One tyrosine stands out on this surface of an acyltransferase from a Candidatus Rokubacteria bacterium. It sits on a strand, and all three binding loops (CDRs) of the starting nanobody reach it. Every structure and binding effect described here is a computer prediction, not a measurement.

Target: MRLRRWLHRGLVEWLKALLLIVFRTRLFSLVQQVKTHADILNLKSSLGSCGQAVSIQWPVVVAEPETVHLGQEVSLAAFVHVWGGGGVYIGNRVMIGAHTAIASRTHDYGQDIMYYTVVRKPVTIEDDVWIGSNCVILPGIHIGEGAVVGAGSVVTRDIDAKTVVAGVPARVVARRRERAVQGSEATRGD

Starting nanobody: QVQLVESGGGLVQPGGSLRLSCAASGSDNSVSLRGWYRQAPGKQRELVAHITEEGLTNYADSVKGRFTISRDNAKNTVYLQMNSLKPEDTAVYYCNERRFTKGTSILTGGRFTSSWGQGTQVTVSS

Predicted structure:
């Protein structure tokens, strides 16, 4: 009887330790999930406007967020940095890869004392644009509908609709396919 | 539904000027980015200029120094002053409004809409 009580106590203590490990891990994960969700909601509330179904992988940084406007179904991957101030206007179904920087505010390198200068130029990103990871979008850039910016690119000039650009500075490397050309594919059958 | 009405297009000689207007119907509690686009025959529609509600502007390289965009928020009207016109400026000019409306509660998102005018023809020819 004493030996059996000893064995039961050992089993109970081992089970307690196992359960505490599991619950502590799950509790920590739940606390982090709640904090992350709250940080995302606070960011969305601070934006000038934010459409429905915007997905944000935390963390991200948005400066002067009252001048930043997101459409619907926008995706921001982790460590995206948006400098507002000049205005940032992002349309619907835009995907922005991790570590991409979008700047609407900068300094004027044409002045003797650049530190005191401010240049504000709006950035516009049309619907259905895909920007890869580790890109830089300079102030005043317009990115046309359905364009693609390859990862690691520095965008210094406006991007036409449905073009694919890449590099430093970004250059056109392809065009996205238009709807099928009916004359050349007439024999495909229906 | 927001409606955009362009006016001021026409035929002009090279070196001439035109002023386009775009009036928006309706008003609400939203932030708008207004702009002008153009489409020449056989070409894609391209940005000409846009202006924020604060009056910050951006221009296509091809029109810098010749065109000026402005807005009158009280009249819901955007203007494009086009000077030193060239034959390559010949196109249909469309006004655009990207409207961002904030959500009504912490549980609802805002609304984004993009509206286009019907276009006004600008022809630069001798």
């Amino acid at each position: 009887m004493r030996l059996r009580r000893w064995l039961h106590r050992g089993l109970v203590e081992w089970l307690k330790a196992l359960l505490l490990i599991v619950f502590r891990t799950r509790l920590f994960s739940l606390v982090q999930q709640v904090k992350t969700h709250a940080d995302i909601l606070n960011l969305k509330s601070s934006l000038g406007s934010c459409g429905q179904a915007v997905s944000i992988q935390w963390p991200v940084v948005v400066a002067e967020p009252e001048t930043v406007h997101l459409g619907q179904e926008v995706s921001l991957a982790a460590f995206v940095h948006v400098w507002g101030g000049g205005g940032v206007y992002i349309g619907n179904r835009v995907m922005i890869g991790a570590h991409t920087a979008i700047a609407s505010r900068t300094h004027d390198y044409g002045q003797d004392i650049m530190y005191y200068t401010v240049v504000r130029k709006p950035v516009t990103i049309e619907d259905d644009v895909w920007i890869g990871s580790n890109c830089v979008i300079l102030p005043g850039i317009h990115i046309g509908e359905g364009a693609v910016v390859g990862a690691g690119s520095v965008v210094t000039r406006d991007i036409d609709a449905k073009t694919v650009v890449a590099g430093v500075p970004a250059r056109v490397v392809a065009r996205r396919r238009e709807r099928a050309v009916q004359g050349s594919e007439a024999t495909r059958g229906d | 539904q927001v409606q955009l009405v362009e006016s001021g297009g026409g035929l002009v000689q090279p070196g001439g000027s035109l002023r386009l207007s775009c009036a928006a119907s309706g008003s609400d509690n939203s932030v708008s980015l207004r702009g002008w686009y153009r489409q020449a025959p056989g070409k894609q529609r391209e940005l000409v200029a846009h202006i924020t509600e604060e009056g910050l502007t951006n221009y296509a390289d091809s029109v810098k120094g010749r065109f000026t965009i402005s807005r009158d928020n009280a009249k819901n009207t955007v203007y494009l002053q086009m000077n030193s016109l060239k034959p390559e400026d010949t196109a249909v000019y469309y006004c655009n409004e990207r409207r961002f409306t904030k959500g009504t509660s912490i549980l609802t998102g805002g609304r984004f809409t993009s509206s286009w005018g019907q276009g006004t023809q600008v022809t630069v020819s001798s």

Residues are numbered sequentially along each chain, without an antibody numbering scheme. The tyrosine is the target's Y89, met by the binder's L33, T52 and F100. Nearby, the binder's R98 pairs with the target's acidic E126 and D127. Each step makes substitutions in the parent, the best design up to that point, and is judged against it.

## Step 1: L56H/F100L

The L56H/F100L mutant is predicted to be strongly affinity-reducing. In the parent, L56 in CDR2 rests against the target's G86 and R120, while F100 in CDR3 lies against S49, H69, L70 and Y89. The mutant cannot be placed reliably on the target. Losing the aromatic ring may matter, but so may the more polar histidine.

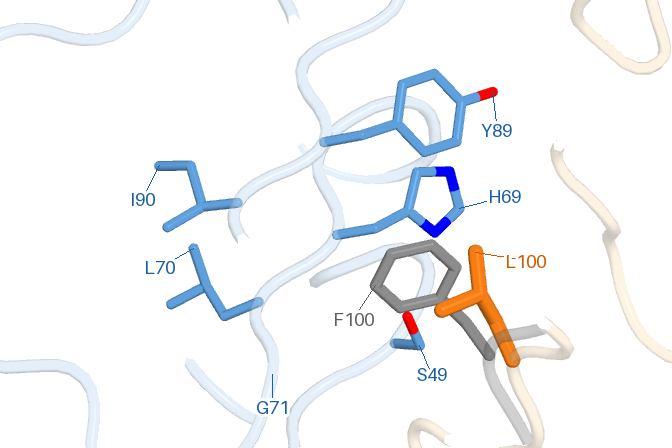
F100L beside the target's S49, H69, L70 and Y89, with the old side chain in gray, the new one in orange and target residues in blue. The close-ups each come from a single predicted structure, whose polar contacts are dashed; some don't hold up in repeat predictions, and the text doesn't count them.

## Step 2: V31F/G110I

Bearing V31F/G110I, the binder is expected to bind much less strongly. The parent's V31 in CDR1 touches the target's H69, and its G110 in CDR3 makes a backbone-to-backbone hydrogen bond with C50. No dependable pose emerges for the mutant. Glycine permits close approaches and backbone shapes that branched isoleucine may not.

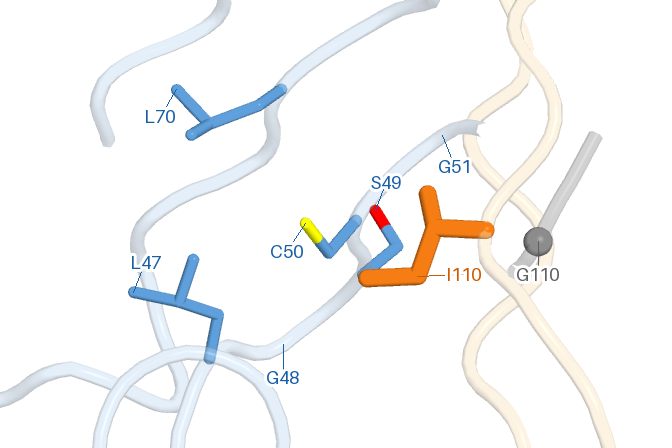
G110I, laid onto the parent's pose, near the target's S49, C50 and G51.

## Step 3: L33Y/L56F/R98L

Honestly, L33Y/L56F/R98L looks like a big step backward in the predictions. Aromatic rings replace the leucines lying against the target's Y89 and T124 (L33) and G86 and R120 (L56). Position 98 loses the charge that paired with E126 and D127. The pose becomes uncertain, and either crowding or the lost salt bridges could be responsible.

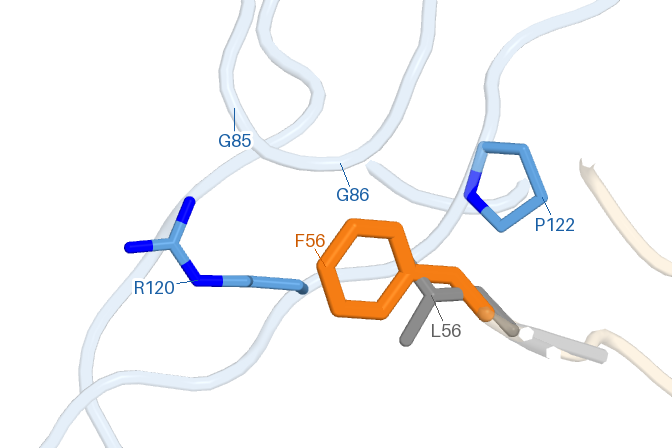
L56F beside the target's G85, G86, R120 and P122.

## Step 4: L33M/F100R

After L33M/F100R, predicted affinity is much lower. Both original side chains touch the target's Y89, and the mutant again finds no convincing placement. Methionine is a fairly mild replacement, whereas arginine puts a charge where a ring lay against H69 and L70, making it the likelier problem. The parent is still the starting design.

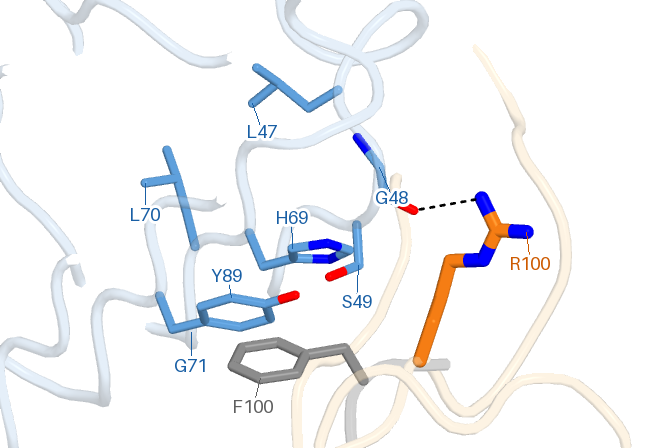
F100R among the target's S49, H69, L70 and Y89.

## Step 5: R34M/F100W/T108G

The R34M/F100W/T108G mutant classifies as affinity-enhancing in the model, and becomes the parent. W100 keeps contact with the target's S49, H69 and Y89, loses L70, and adds a hydrogen bond to the I90 backbone. Tryptophan offers a ring NH that phenylalanine lacks.

Position 34 has no lasting target contact before or after, and G108 only grazes C50. Tryptophan is thus the most visible explanation, though the other substitutions could help by shaping the loops.

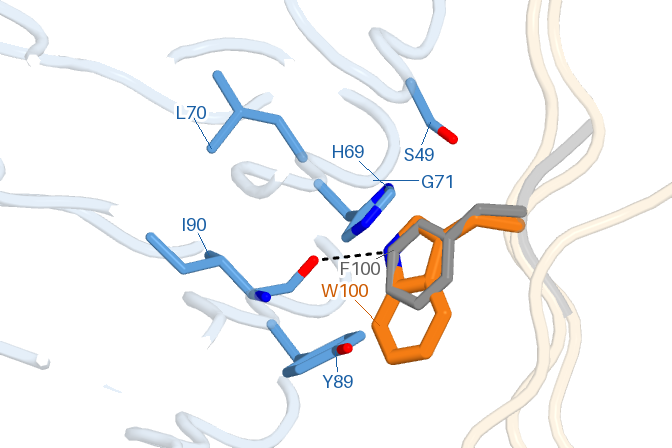
F100W with the target's S49, H69, Y89 and I90.

## Step 6: F112S/S114R

With F112S/S114R in CDR3, the binder is predicted to bind far more strongly, and both substitutions carry forward. F112 lay against the target's G71, G91 and N92. Serine gives up that packing, but its backbone keeps a hydrogen bond to Q72 and adds one to N92. Position 114, previously without a stable contact, now forms a salt bridge with E126.

Elsewhere, the binder's R98 regains D127, W100 regains L70, and G110 bonds to the Q52 backbone, while L33 loses T124 and R98 loses its packing against E126. The smaller residue may let the loop settle closer while the new charge holds it there.

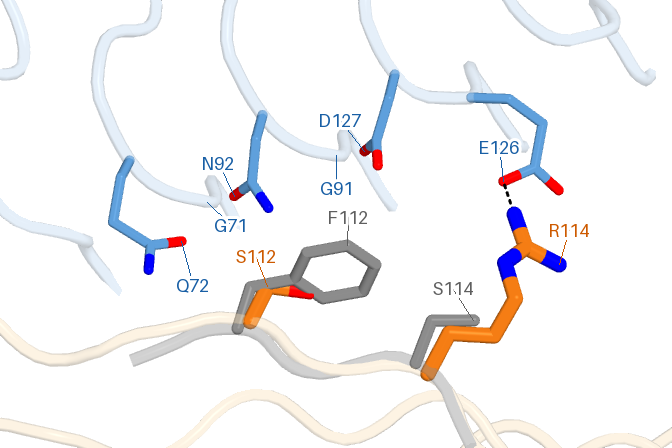
F112S and S114R near the target's Q72, N92, E126 and D127.

## Step 7: L56Q/R98E

L56Q/R98E looks like a major setback for modelled binding. The binder adopts a different pose. Q56 leaves the target's G86, R120 and P122 for Y89 and a hydrogen bond to T124. E98 abandons E126 and D127 and lies against V119 and R120. Repulsion between the new glutamate and the acidic pair is a plausible cause.

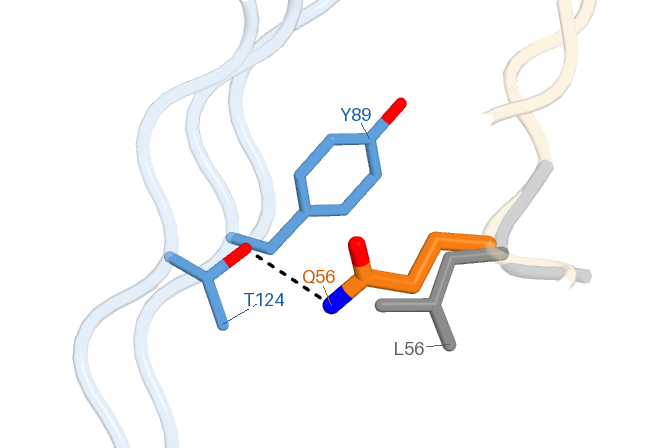
L56Q with the target's Y89 and T124, the parent laid onto the new pose.

## Step 8: T52K/S112L

After T52K/S112L, computed affinity falls sharply. K52 in CDR2 keeps the target's Y89 but loses P122. L112 touches G71 and G91 and gives up the hydrogen bond to N92.

The binder's R114 gains salt bridges with D127 and E145, and K102 bonds to the S45 backbone. However, L56 loses P122, R98 loses D127 and G110 loses Q52. The extra charge pairs apparently cannot make up for a poorer fit.

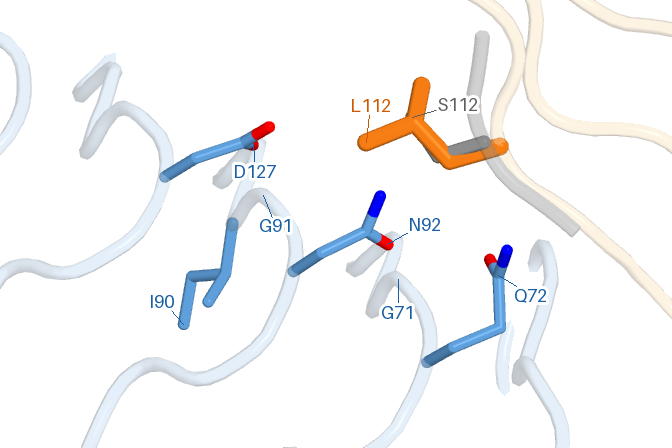
S112L near the target's G71, Q72, G91 and N92.

## Step 9: L33I/K102E

The prediction classes L33I/K102E as affinity-reducing. Isoleucine touches the target's Y89 just as leucine did. The visible change is in CDR3, where K102 donated a hydrogen bond to the target's G48 backbone. Glutamate cannot play that role and makes no persistent contact, which may explain the loss.

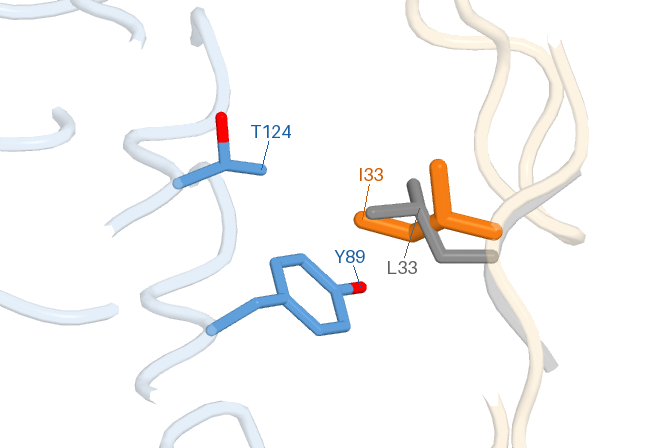
L33I beside the target's Y89 and T124.

## Step 10: E54W/L56I/L107I

Carrying E54W/L56I/L107I, the binder is expected to bind much more weakly. Position 54 in CDR2 trades a glancing contact with the target's Y89 for packing against T67, and I107 picks up L41. I56 keeps G86 and R120 but loses P122. These modest shifts do not readily explain so large a drop.

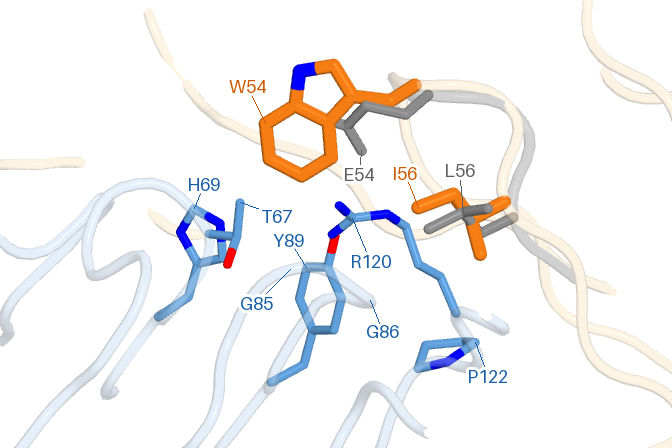
L56I and E54W near the target's T67, G86, Y89, R120 and P122.

## Step 11: L33D/G109A

Frankly, L33D/G109A looks like a large step backward in the model. D33 still touches the target's Y89. A109 rests against Q52, where glycine had brushed C50, G51 and Q52, and the binder's E54 gains a hydrogen bond to Y89. The contacts reveal little damage, but burying a carboxylate against a ring could be costly, as could restricting the glycine-rich loop.

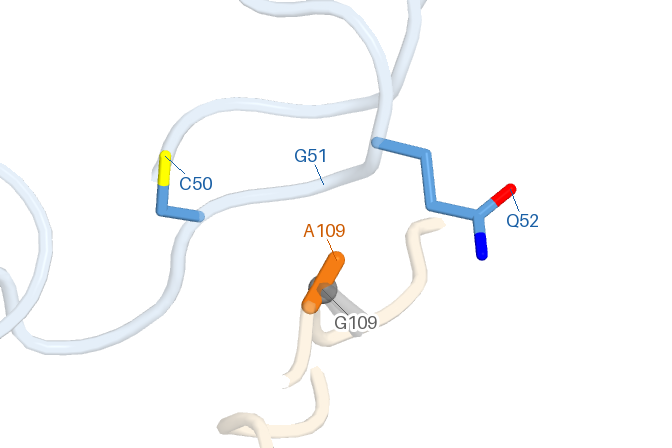
G109A beside the target's C50, G51 and Q52.

## Step 12: N58Q/R114K

After N58Q/R114K, predicted affinity is higher, and this design becomes the parent. N58 in CDR2 touched the target's P122 and G140 and bonded to the G140 backbone. Glutamine, one carbon longer, hydrogen-bonds to the backbones of P122, G140 and I141 and to T124, while lying against T124 and H142.

K114 keeps the salt bridge with E126 and adds E145, and the binder's R98 gains contact with G91. Both substitutions extend polar networks, so either could contribute.

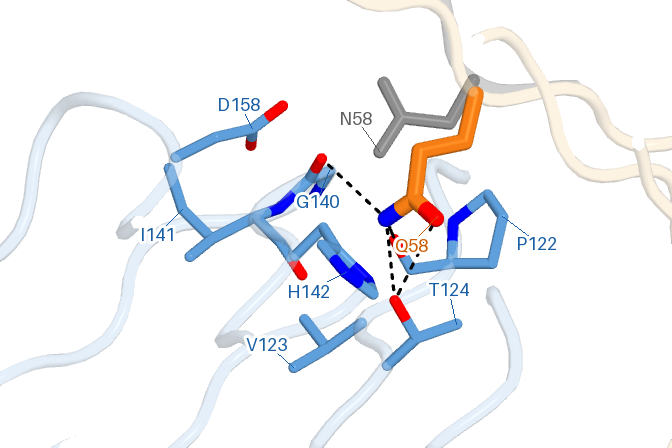
N58Q with the target's P122, T124, G140, I141 and H142.

## Step 13: Q58Y/W100F/G110L

The Q58Y/W100F/G110L mutant comes out as strongly affinity-reducing in the calculation. Y58 exchanges the whole glutamine network for packing and a hydrogen bond with the target's D158. F100 keeps tryptophan's neighbours but not its bond to I90, and L110 loses the backbone bonds to C50 and Q52.

The binder's T101 and G103 gain bonds to S49 and G48, while R98 loses G91 and L107 loses L41. Each substitution removes hydrogen bonding, so the blame may be shared.

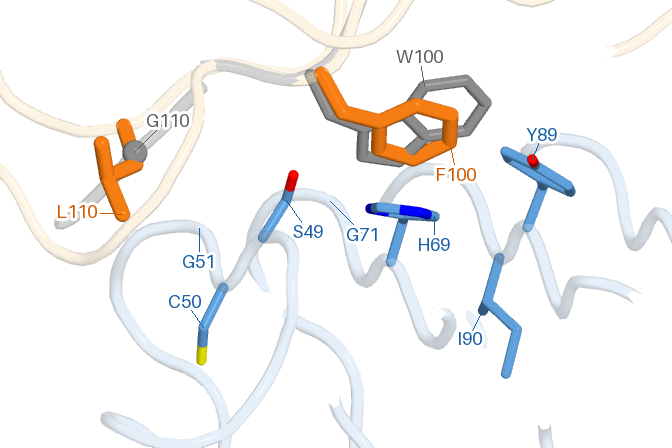
W100F and G110L near the target's S49, C50, H69, Y89 and I90.

## Step 14: G109P/G110V/S112F

Bearing G109P/G110V/S112F, the binder is predicted to bind less strongly. The parent's backbone bonds to the target's C50 at 109, C50 and Q52 at 110, and Q72 and N92 at 112. All give way to packing: P109 against Q52, V110 against S49 and C50, and F112 against G71, G91 and N92.

The binder's R98 loses D127 and G91 and W100 loses L70, although K114 picks up D127 and R98 packs against E126. Nonpolar contact seems a poor replacement for this backbone pairing.

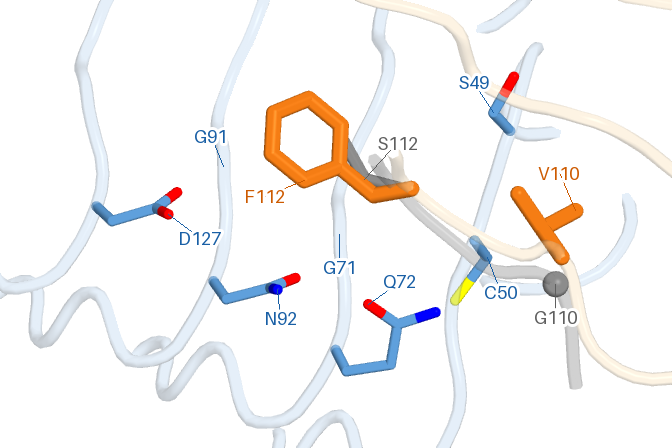
G110V and S112F near the target's S49, C50, G71, Q72 and N92.

## Step 15: I106F/R111K

Honestly, I106F/R111K looks like a wash in the predictions, and the parent stays. Position 106 in CDR3 goes from skimming the target's L41 and S45 to skimming only L41. K111 lies against Q72 as arginine did, so a similar long, basic side chain seems to suffice. The binder's L107 loses L41 with little apparent cost.

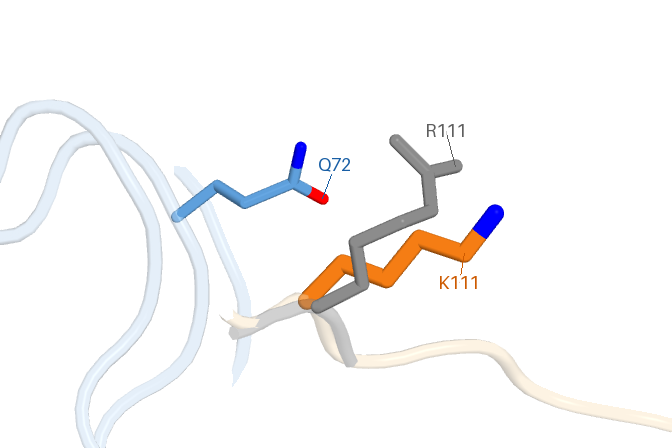
R111K beside the target's Q72.

## Step 16: T101A/L107V

After T101A/L107V, computed affinity is about the same, and neither substitution is kept. Position 101 gains a backbone hydrogen bond to the target's S49, and V107 swaps contact with L41 for a backbone bond to Q52. Meanwhile the binder's R98 loses G91 and S112 loses its bond to Q72. The gains and losses may simply cancel.

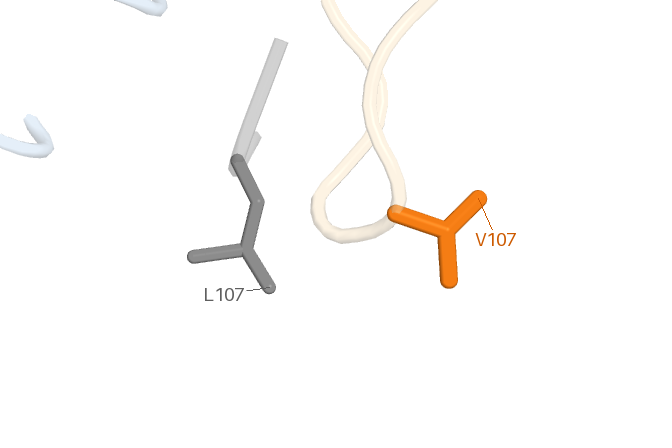
L107V, with the parent laid onto the new pose and no target residue close enough to be drawn.

## Step 17: T52S/L56I/G109F

The T52S/L56I/G109F mutant is modelled as affinity-reducing. Without threonine's methyl group, S52 loses the target's P122 and hardly reaches Y89. I56 loses R120, and F109 gives up the backbone bond to C50 without finding another lasting contact. The binder's Q58 gains packing against P122 but loses H142, H50 loses T124, and L107 loses L41. The fit appears to loosen in both CDR2 and CDR3.

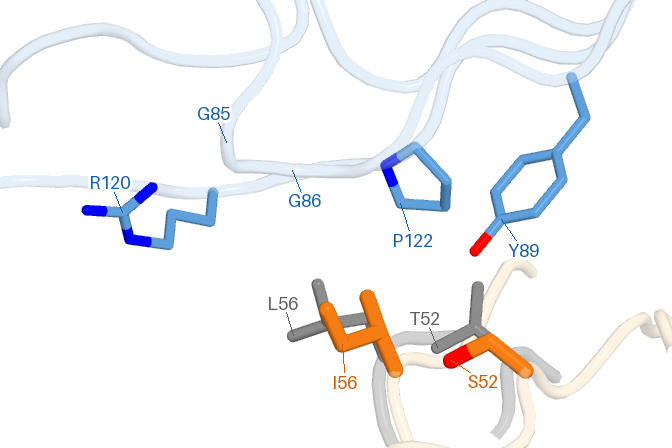
L56I and T52S near the target's G86, Y89, R120 and P122.

## What this target wants

The best design comes from step 12 and carries R34M/N58Q/F100W/T108G/F112S/S114K. It is predicted to bind far better than the start, with a confidently modelled interface.

Final nanobody: QVQLVESGGGLVQPGGSLRLSCAASGSDNSVSLMGWYRQAPGKQRELVAHITEEGLTQYADSVKGRFTISRDNAKNTVYLQMNSLKPEDTAVYYCNERRWTKGTSILGGGRSTKSWGQGTQVTVSS

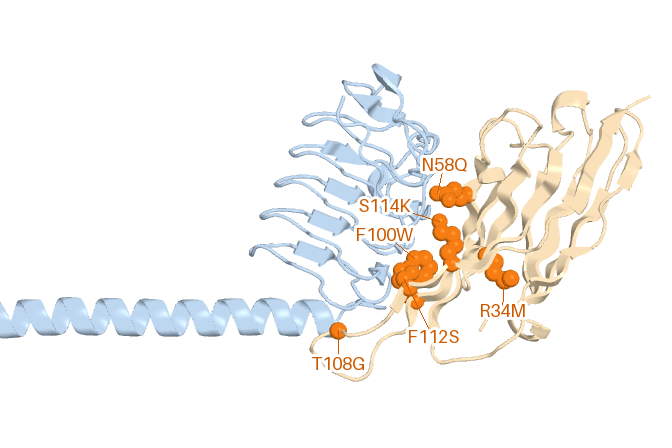
The final complex, with the target in pale blue, the binder in pale orange and the side chains that differ from the start as orange spheres.

Since substitutions always came in groups, the preferences at individual positions are inferences. Around the target's Y89, the predictions favor tryptophan at binder position 100, combining a broad ring with a hydrogen bond to the I90 backbone. Leucine at 33 and 56 and threonine at 52 complete the packing, and every variant replacing one of them fared worse.

For the target's acidic E126, D127 and E145, the predictions favor positive side chains: arginine at 98 and lysine or arginine at 114. Glutamine at 58 suits the backbone groups of the target's P122, G140 and I141. In CDR3, glycines at 109 and 110 and serine at 112 appear to let the binder's backbone pair with C50, Q52, Q72 and N92.

Binder positions 101, 106, 107 and 111 seem to tolerate some change. The predictions argue against acidic residues at 33, 98 or 102, side chains at 109 or 110, and bulk at 112, even where a larger residue adds packing.